Substitutions in a minibinder against a gammaproteobacterial four-helix bundle protein

The target is a four-helix bundle protein from Gammaproteobacteria.

Target sequence: MAASLTRRYEHRKEIGVERDSLILYAKIEALFFQVYPTFKSYPKSETHGLCRRIKDMFISLLEAVGQAKEVASKRKLYLQQAAGYIQNIVSMFRLSRHQRYISRGFFEQLDIKITEIKKILVGFMRSVSRTRQTP

Starting minibinder sequence: KKKSFEDLQKKFLELIKDEDDDVQFGMAILFSADFKTYFEDNEEEFQDEKKRDKALEKFGKKMEKKYGDGEFKKLYDKSKKILLKANKEVN

All structures and effects described here are computed predictions, without experimental confirmation.

Variant 1 introduces D22W+E71D+F72W into the starting binder, the initial reference. Binder Asp22, in helix 2, lies against target Arg126 and Ser129. In a binder loop, Glu71 grazes target Arg126 and Phe72 rests on target Lys119 and Val122. There is reason to expect that these substitutions make binding stronger. Trp22 adds target Val122 and Met125 to the aspartate's contacts, Trp72 keeps the same partners, and Asp71 has no stable one. Binder Asp41 and Lys66 lose polar bonds to target Arg97 and Lys119, respectively. Burial of nonpolar surface by Trp22 is a plausible cause, although it is not tested alone. This variant becomes the reference.

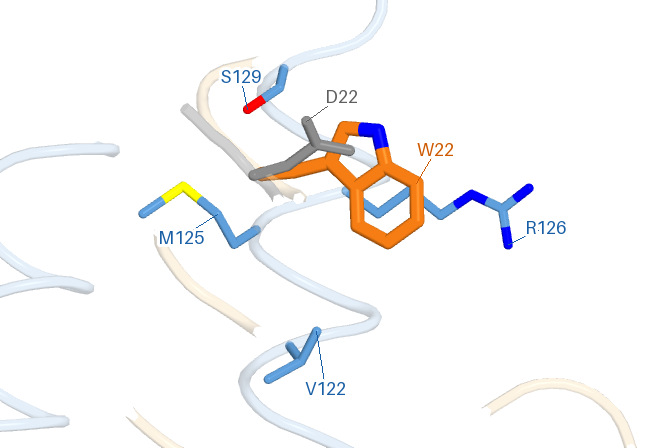
D22W, with the old side chain in gray, the new one in orange, and target Val122, Met125, Arg126 and Ser129 in blue. Here and below, any dashes link polar atoms that lie close in one sampled model; only those that persist from model to model count as bonds in the text.

Variant 2 carries G26A+T37N in helix 2, where Gly26 scarcely reaches target Val122 and Thr37 leans on target Arg94. The change seems to help predicted binding. Ala26 sits against Val122, and Asn37 adds a hydrogen bond to Arg94. Either could contribute, and alanine also favors a helix more than glycine does. Both substitutions are carried forward.

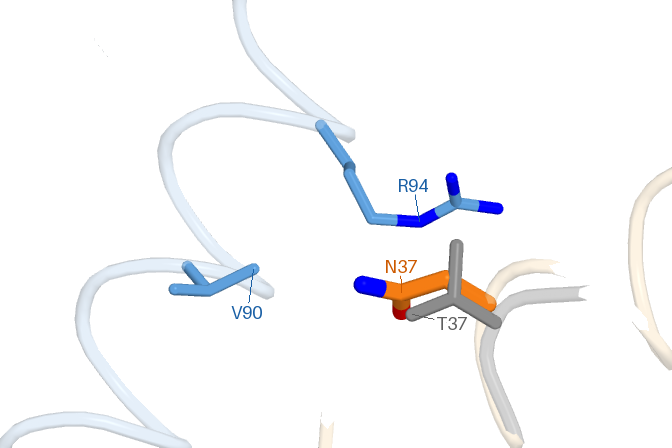
T37N beside target Val90 and Arg94.

Variant 3 is D21H+N37V+D71W. In the reference, Asp21 of helix 2 forms a salt bridge with target Lys76, Asn37 hydrogen-bonds to target Arg94, and Asp71 is now modelled paired with target Arg126. The combination is expected to weaken the complex. His21 hydrogen-bonds to target Gln80, Val37 touches Arg94 without a hydrogen bond, and Trp71 moves onto target Val122. These contacts probably fail to make up for the polar partners that the target's basic residues lose. The reference is unchanged.

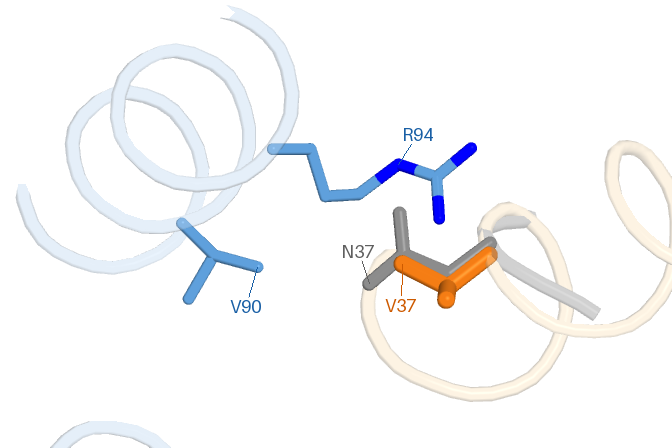
N37V beside target Val90 and Arg94.

Variant 4 combines F25Y+A28S+D41F+D71V. In helix 2, Phe25 nestles among target Leu79, Gln80, Ala83, Leu121, Val122 and Met125, Ala28 brushes target Gln87, and Asp41 pairs with target Arg94. Loop residue Asp71 pairs with target Arg126. There is reason to expect much weaker binding. The binder cannot be placed reliably, so its new contacts are unknown. Burying a tyrosine hydroxyl in a largely nonpolar pocket may be costly, as may removing the salt bridges. The variant is dropped.

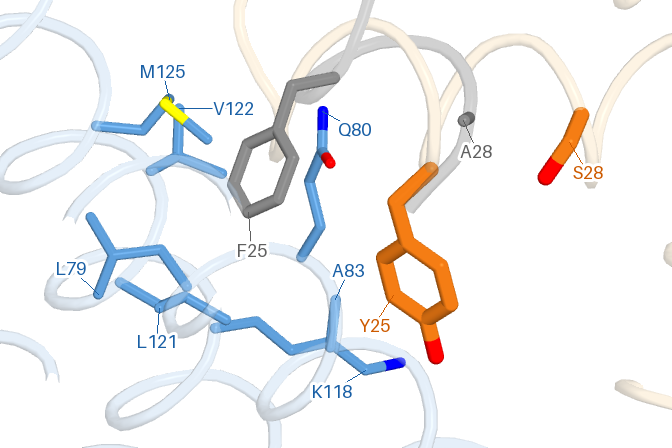
F25Y+A28S overlaid on the reference pose, with target Leu79, Ala83, Leu121, Val122 and Met125.

Variant 5 makes D21E+I29V in helix 2. Asp21 pairs with target Lys76, and Ile29 contacts target Ala83 and Lys118. In the prediction, the change seems to help. Glu21 keeps the salt bridge, while Val29 lies against target Lys118 and Val122 and makes a backbone hydrogen bond with Lys118. Binder Leu30 also gains contact with both. The smaller valine may let the helix settle closer, though the longer reach of glutamate could matter too. This variant becomes the reference.

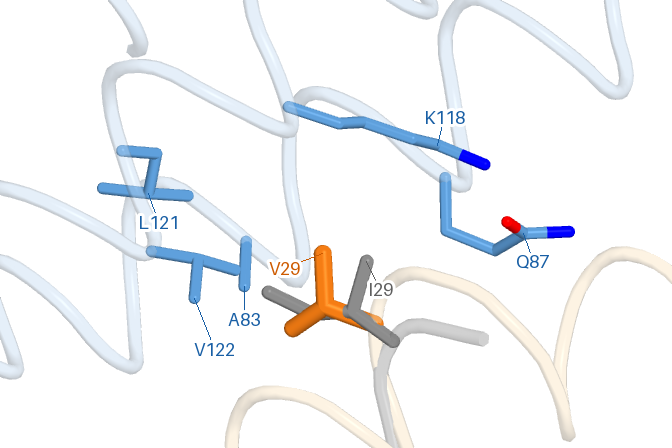
I29V among target Ala83, Gln87, Lys118, Leu121 and Val122.

Variant 6 carries E21R+L30R+A33E+E40D, all in helix 2. Glu21 and Glu40 form salt bridges with target Lys76 and Arg94, respectively, Leu30 covers target Lys118 and Val122, and Ala33 lightly touches target Gln87 and Lys118. These substitutions are expected to weaken the complex greatly. No dependable binding geometry emerges. The new arginines would face target lysines, making charge repulsion a reasonable suspect. None is kept.

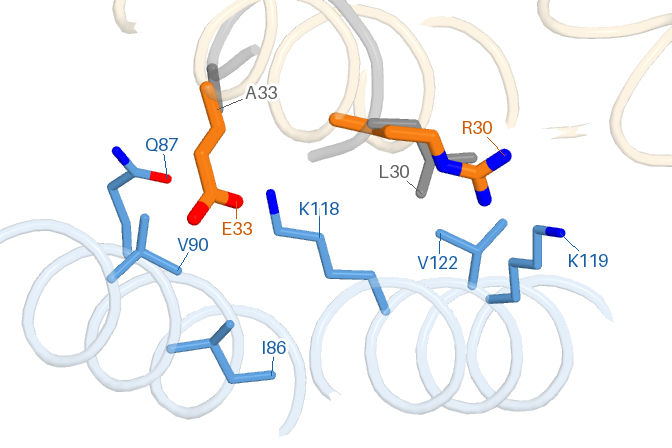
L30R+A33E overlaid on the reference pose, with target Gln87, Lys118, Lys119 and Val122.

Variant 7 is A26G+N37E+K66R. Ala26 contacts target Val122, and Asn37 contacts target Arg94. Lys66, in helix 3, pairs with target Asp111, lies along target Thr115 and makes a backbone hydrogen bond with target Lys119. There is reason to expect that this set makes binding much weaker. Glu37 gains a salt bridge to Arg94 and Arg66 keeps the one to Asp111, but the Lys119 bond disappears, Gly26 hardly reaches Val122, and binder Leu30 leaves target Lys118. Looser packing may outweigh the added charge pair. The reference stands.

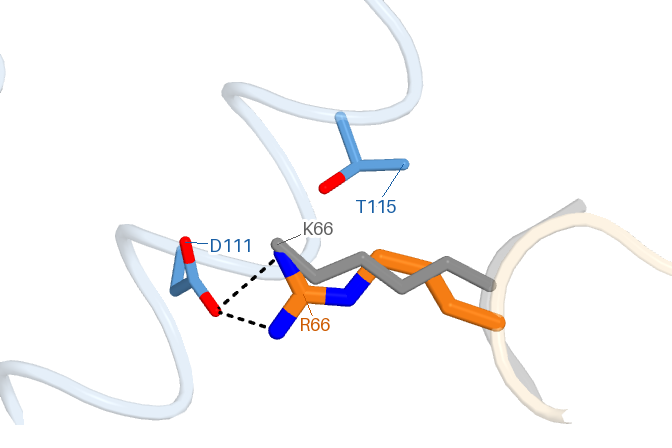
K66R beside target Asp111 and Thr115.

Variant 8 makes F25K+A26N. Phe25 fills the pocket bounded by target Leu79, Ala83 and Met125, and Ala26 adjoins target Val122. The change seems to hurt predicted binding severely. Lys25 finds no lasting partner, and the binder shifts, bringing Asn26 against target Gln80 and Met125 and Trp22 against target Lys76 and Leu79. Binder Glu21 loses its salt bridge. A charged side chain is probably a poor replacement for the ring in this pocket, and asparagine may crowd the adjacent site. Neither is retained.

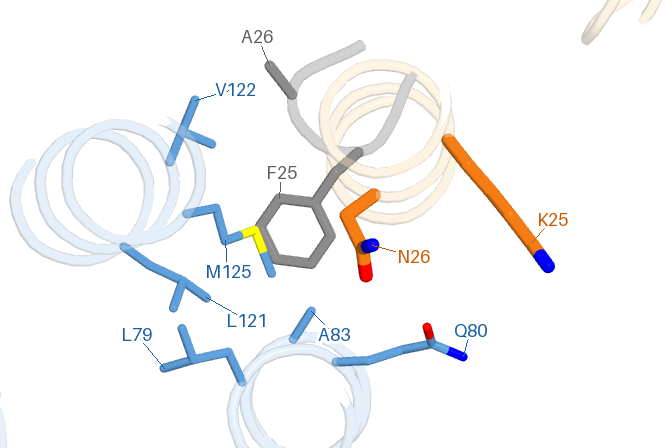
F25K+A26N with target Leu79, Gln80, Ala83, Leu121, Val122 and Met125.

Variant 9 combines L30S+D41Y+Y67F. Leu30 covers target Lys118 and Val122, Asp41 here pairs with target Arg94 and Arg97, and Tyr67 of helix 3 rests on target Thr115 and Lys119. The complex is expected to be much weaker. Ser30 makes no persistent contact, Tyr41 offers only a hydrogen bond to Arg97, and Phe67 keeps the tyrosine's partners. Losing nonpolar packing and charge pairing together is the likely cost. The variant is set aside.

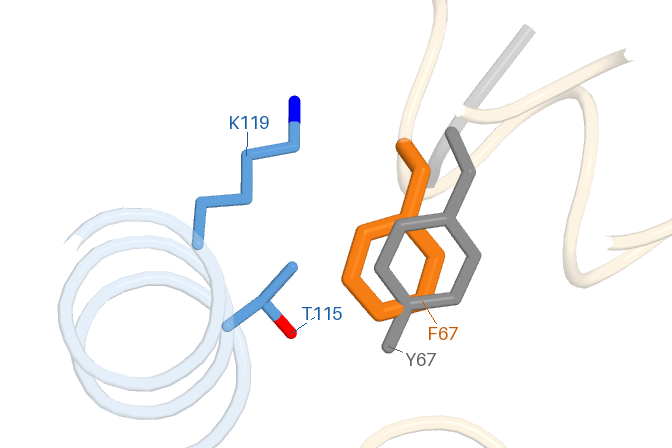
Y67F beside target Thr115 and Lys119.

Variant 10 carries A26L+L30Y+D41Y. Ala26 and Leu30 both meet target Val122, Leu30 also meets target Lys118, and Asp41 bridges target Arg94 and Arg97. There is reason to expect far weaker binding. The prediction yields no trustworthy placement. Larger side chains around Val122 may hold helix 2 away from the target, but their effect cannot be separated from the loss of Asp41. The reference is unchanged.

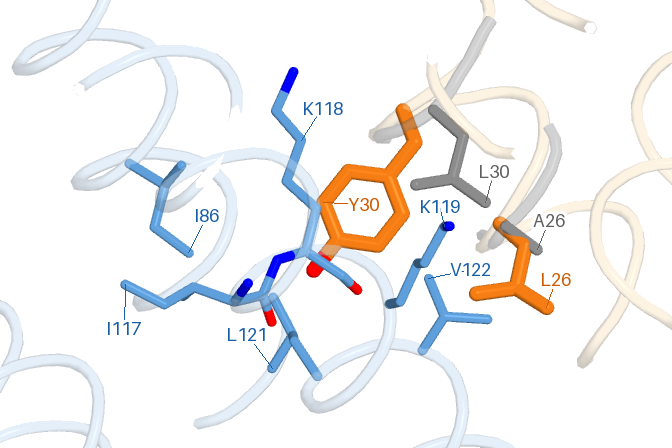
A26L+L30Y overlaid on the reference pose, with target Lys118, Lys119, Leu121 and Val122.

Variant 11 is A33H+E40W+D41E. Ala33 skims target Gln87 and Lys118, Glu40 pairs with target Arg94, and Asp41 pairs with target Arg94 and Arg97. The change seems to hurt modelled binding. His33 hydrogen-bonds to Gln87, Trp40 lies on target Arg94 and His98, and Glu41 pairs with Arg94 alone. The added contacts may not repay the reduced negative charge beside the arginines. These substitutions are not carried forward.

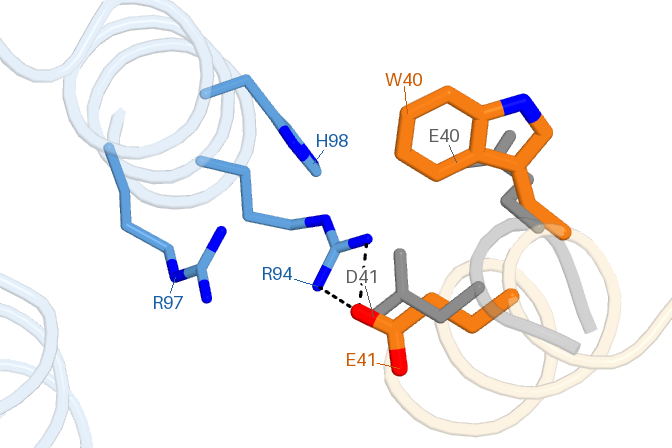
E40W+D41E with target Arg94, Arg97 and His98.

Variant 12 makes A26W+N37Y+D41H+Y67H. Ala26 touches target Val122, Asn37 and Asp41 engage target Arg94, Asp41 also reaches target Arg97, and Tyr67 contacts target Thr115 and Lys119. The set is expected to weaken the complex sharply. The binder's position is too uncertain to assign contacts. Tryptophan probably cannot fit where alanine does, and mostly neutral histidine is unlikely to replace an acid beside arginines. The variant is dropped.

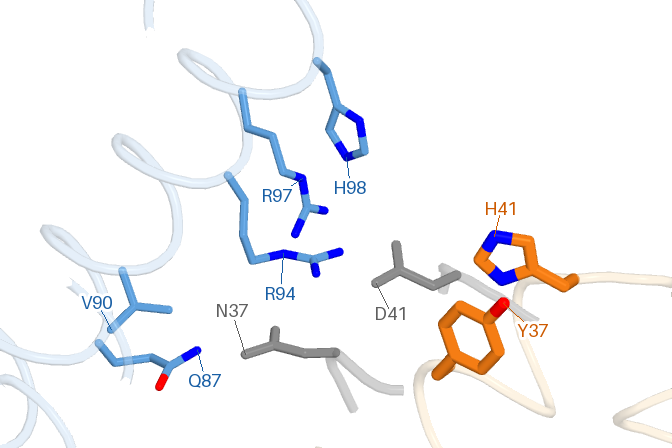
N37Y+D41H overlaid on the reference pose, with target Gln87, Val90, Arg94, Arg97 and His98.

Variant 13 carries F25I+E40P. Phe25 occupies the pocket around target Leu79, Ala83 and Leu121, and Glu40 pairs with target Arg94. There is reason to expect that the pair makes binding much weaker. No reliable arrangement of the two chains is found. Isoleucine may fill the pocket less well than a flat ring, while proline removes a charge and may distort helix 2. The reference stands.

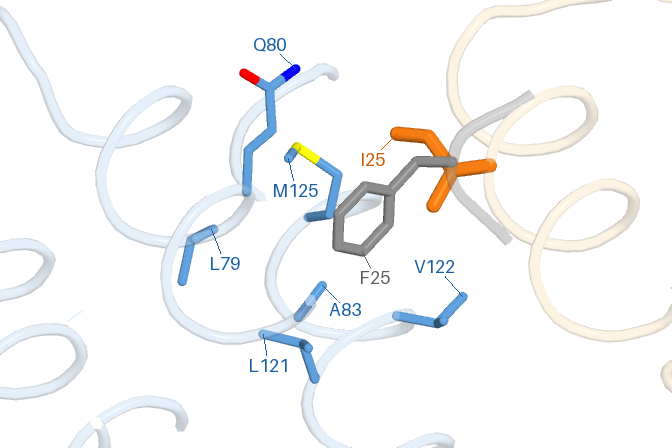
F25I overlaid on the reference pose, with target Leu79, Gln80, Ala83, Leu121, Val122 and Met125.

Variant 14 combines D41L+K66T+W72Y. Asp41 pairs with target Arg94 and Arg97, Lys66 engages target Asp111, Thr115 and Lys119, and Trp72 covers target Lys119 and Val122. The change seems to hurt badly in the prediction. Leu41 has no stable partner, and binder Glu40 also loses Arg94. Thr66 keeps Thr115 and Lys119, leaving Asp111 to binder Lys62. Tyr72 hydrogen-bonds to the Lys119 backbone but leaves Val122. The lost salt bridges and reduced cover of Val122 plausibly contribute. None of the substitutions is kept.

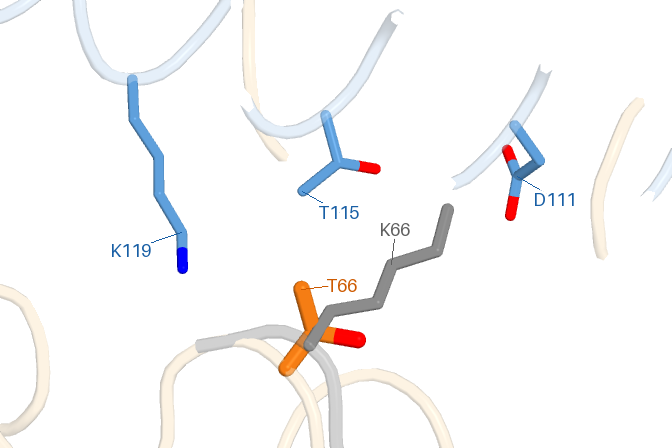
K66T with target Asp111, Thr115 and Lys119.

Variant 15 is S32M+D71E+W72F+N87L. Binder Ser32 in helix 2, Asp71 in the loop and Asn87 in helix 4 have no consistent target contact in this reference, while Trp72 rests on target Lys119 and Val122. The combination is expected to strengthen the complex. Positions 71 and 72 regain their starting residues, with Glu71 now forming a salt bridge to target Arg126 and Phe72 keeping the tryptophan's partners. Binder Leu30 gains target Lys119. Glutamate's extra length may help, although Met32 and Leu87, which do not engage the target, could act through the binder's fold. This variant becomes the reference.

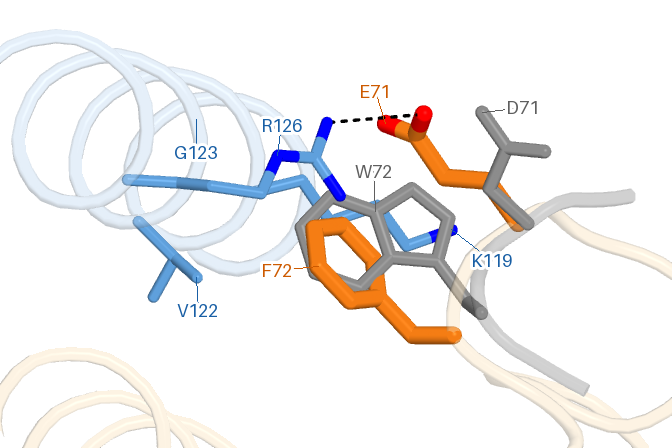
D71E+W72F with target Lys119, Val122, Gly123 and Arg126.

Variant 16 makes E19L+M63Q+D77E, in a binder loop, helix 3 and helix 4, respectively. None of the original residues is in regular contact with the target. There is reason to expect stronger binding. The new residues make no regular contact either, and binder Asn37 loses its intermittent hydrogen bond to target Arg94, so the contacts do not explain the gain. The substitutions are kept.

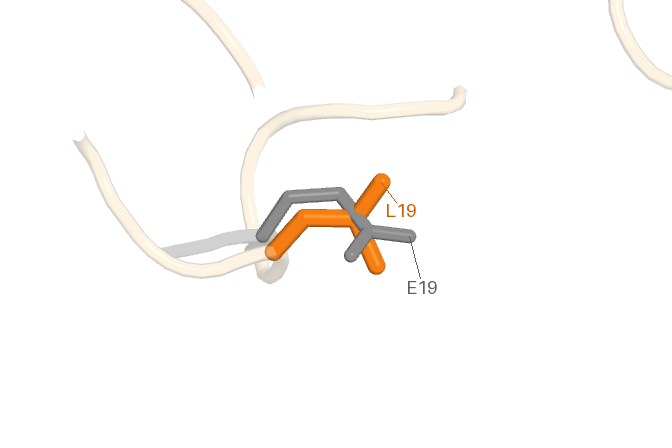
E19L, with no target residue near enough to be drawn.

Variant 16 is the best design overall and is predicted to bind far better than the start, from which it differs by E19L+D21E+D22W+G26A+I29V+S32M+T37N+M63Q+D77E+N87L.

Final minibinder sequence: KKKSFEDLQKKFLELIKDLDEWVQFAMAVLFMADFKNYFEDNEEEFQDEKKRDKALEKFGKKQEKKYGDGEFKKLYEKSKKILLKALKEVN

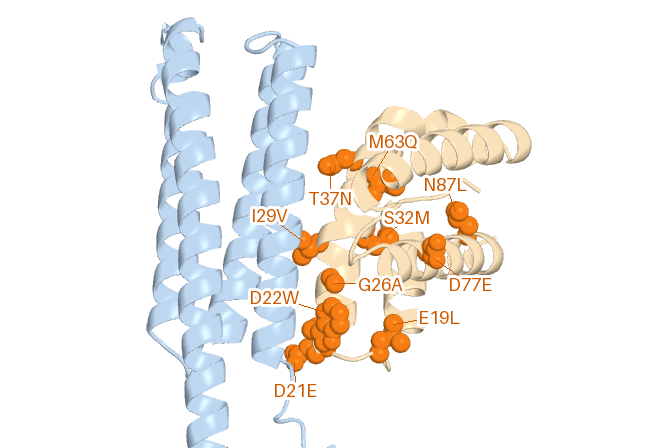
The final complex, with the target in pale blue, the binder in pale orange and side chains that differ from the start as orange spheres.

The predictions favor a binder that lays a closely fitted nonpolar face around target Val122. On binder helix 2, this means phenylalanine at 25 for the pocket lined by target Leu79, Ala83, Leu121 and Met125, tryptophan at 22, a small alanine at 26, valine at 29 and leucine at 30. Aromatic residues at binder positions 67 and 72 extend the face over target Thr115 and Lys119. Around it, the predictions favor complementary charges: binder Glu21, Asp34, Asp41 and Glu71 pair with target Lys76, Lys118, Arg94 and Arg126, respectively, and binder Lys66 pairs with target Asp111. Binder Asn37 supplies a neutral polar side chain beside Arg94.

Because the substitutions come in groups, preferences at single positions remain inferences. Still, predicted binding falls in every variant that replaces binder Phe25, Ala26, Leu30, Asp41 or Lys66. The predictions therefore argue against polar or differently shaped side chains at 25, glycine or bulk at 26, polar or larger residues at 30, positive charge facing the target's lysines, and trading the acids at the rim for hydrophobic or aromatic groups.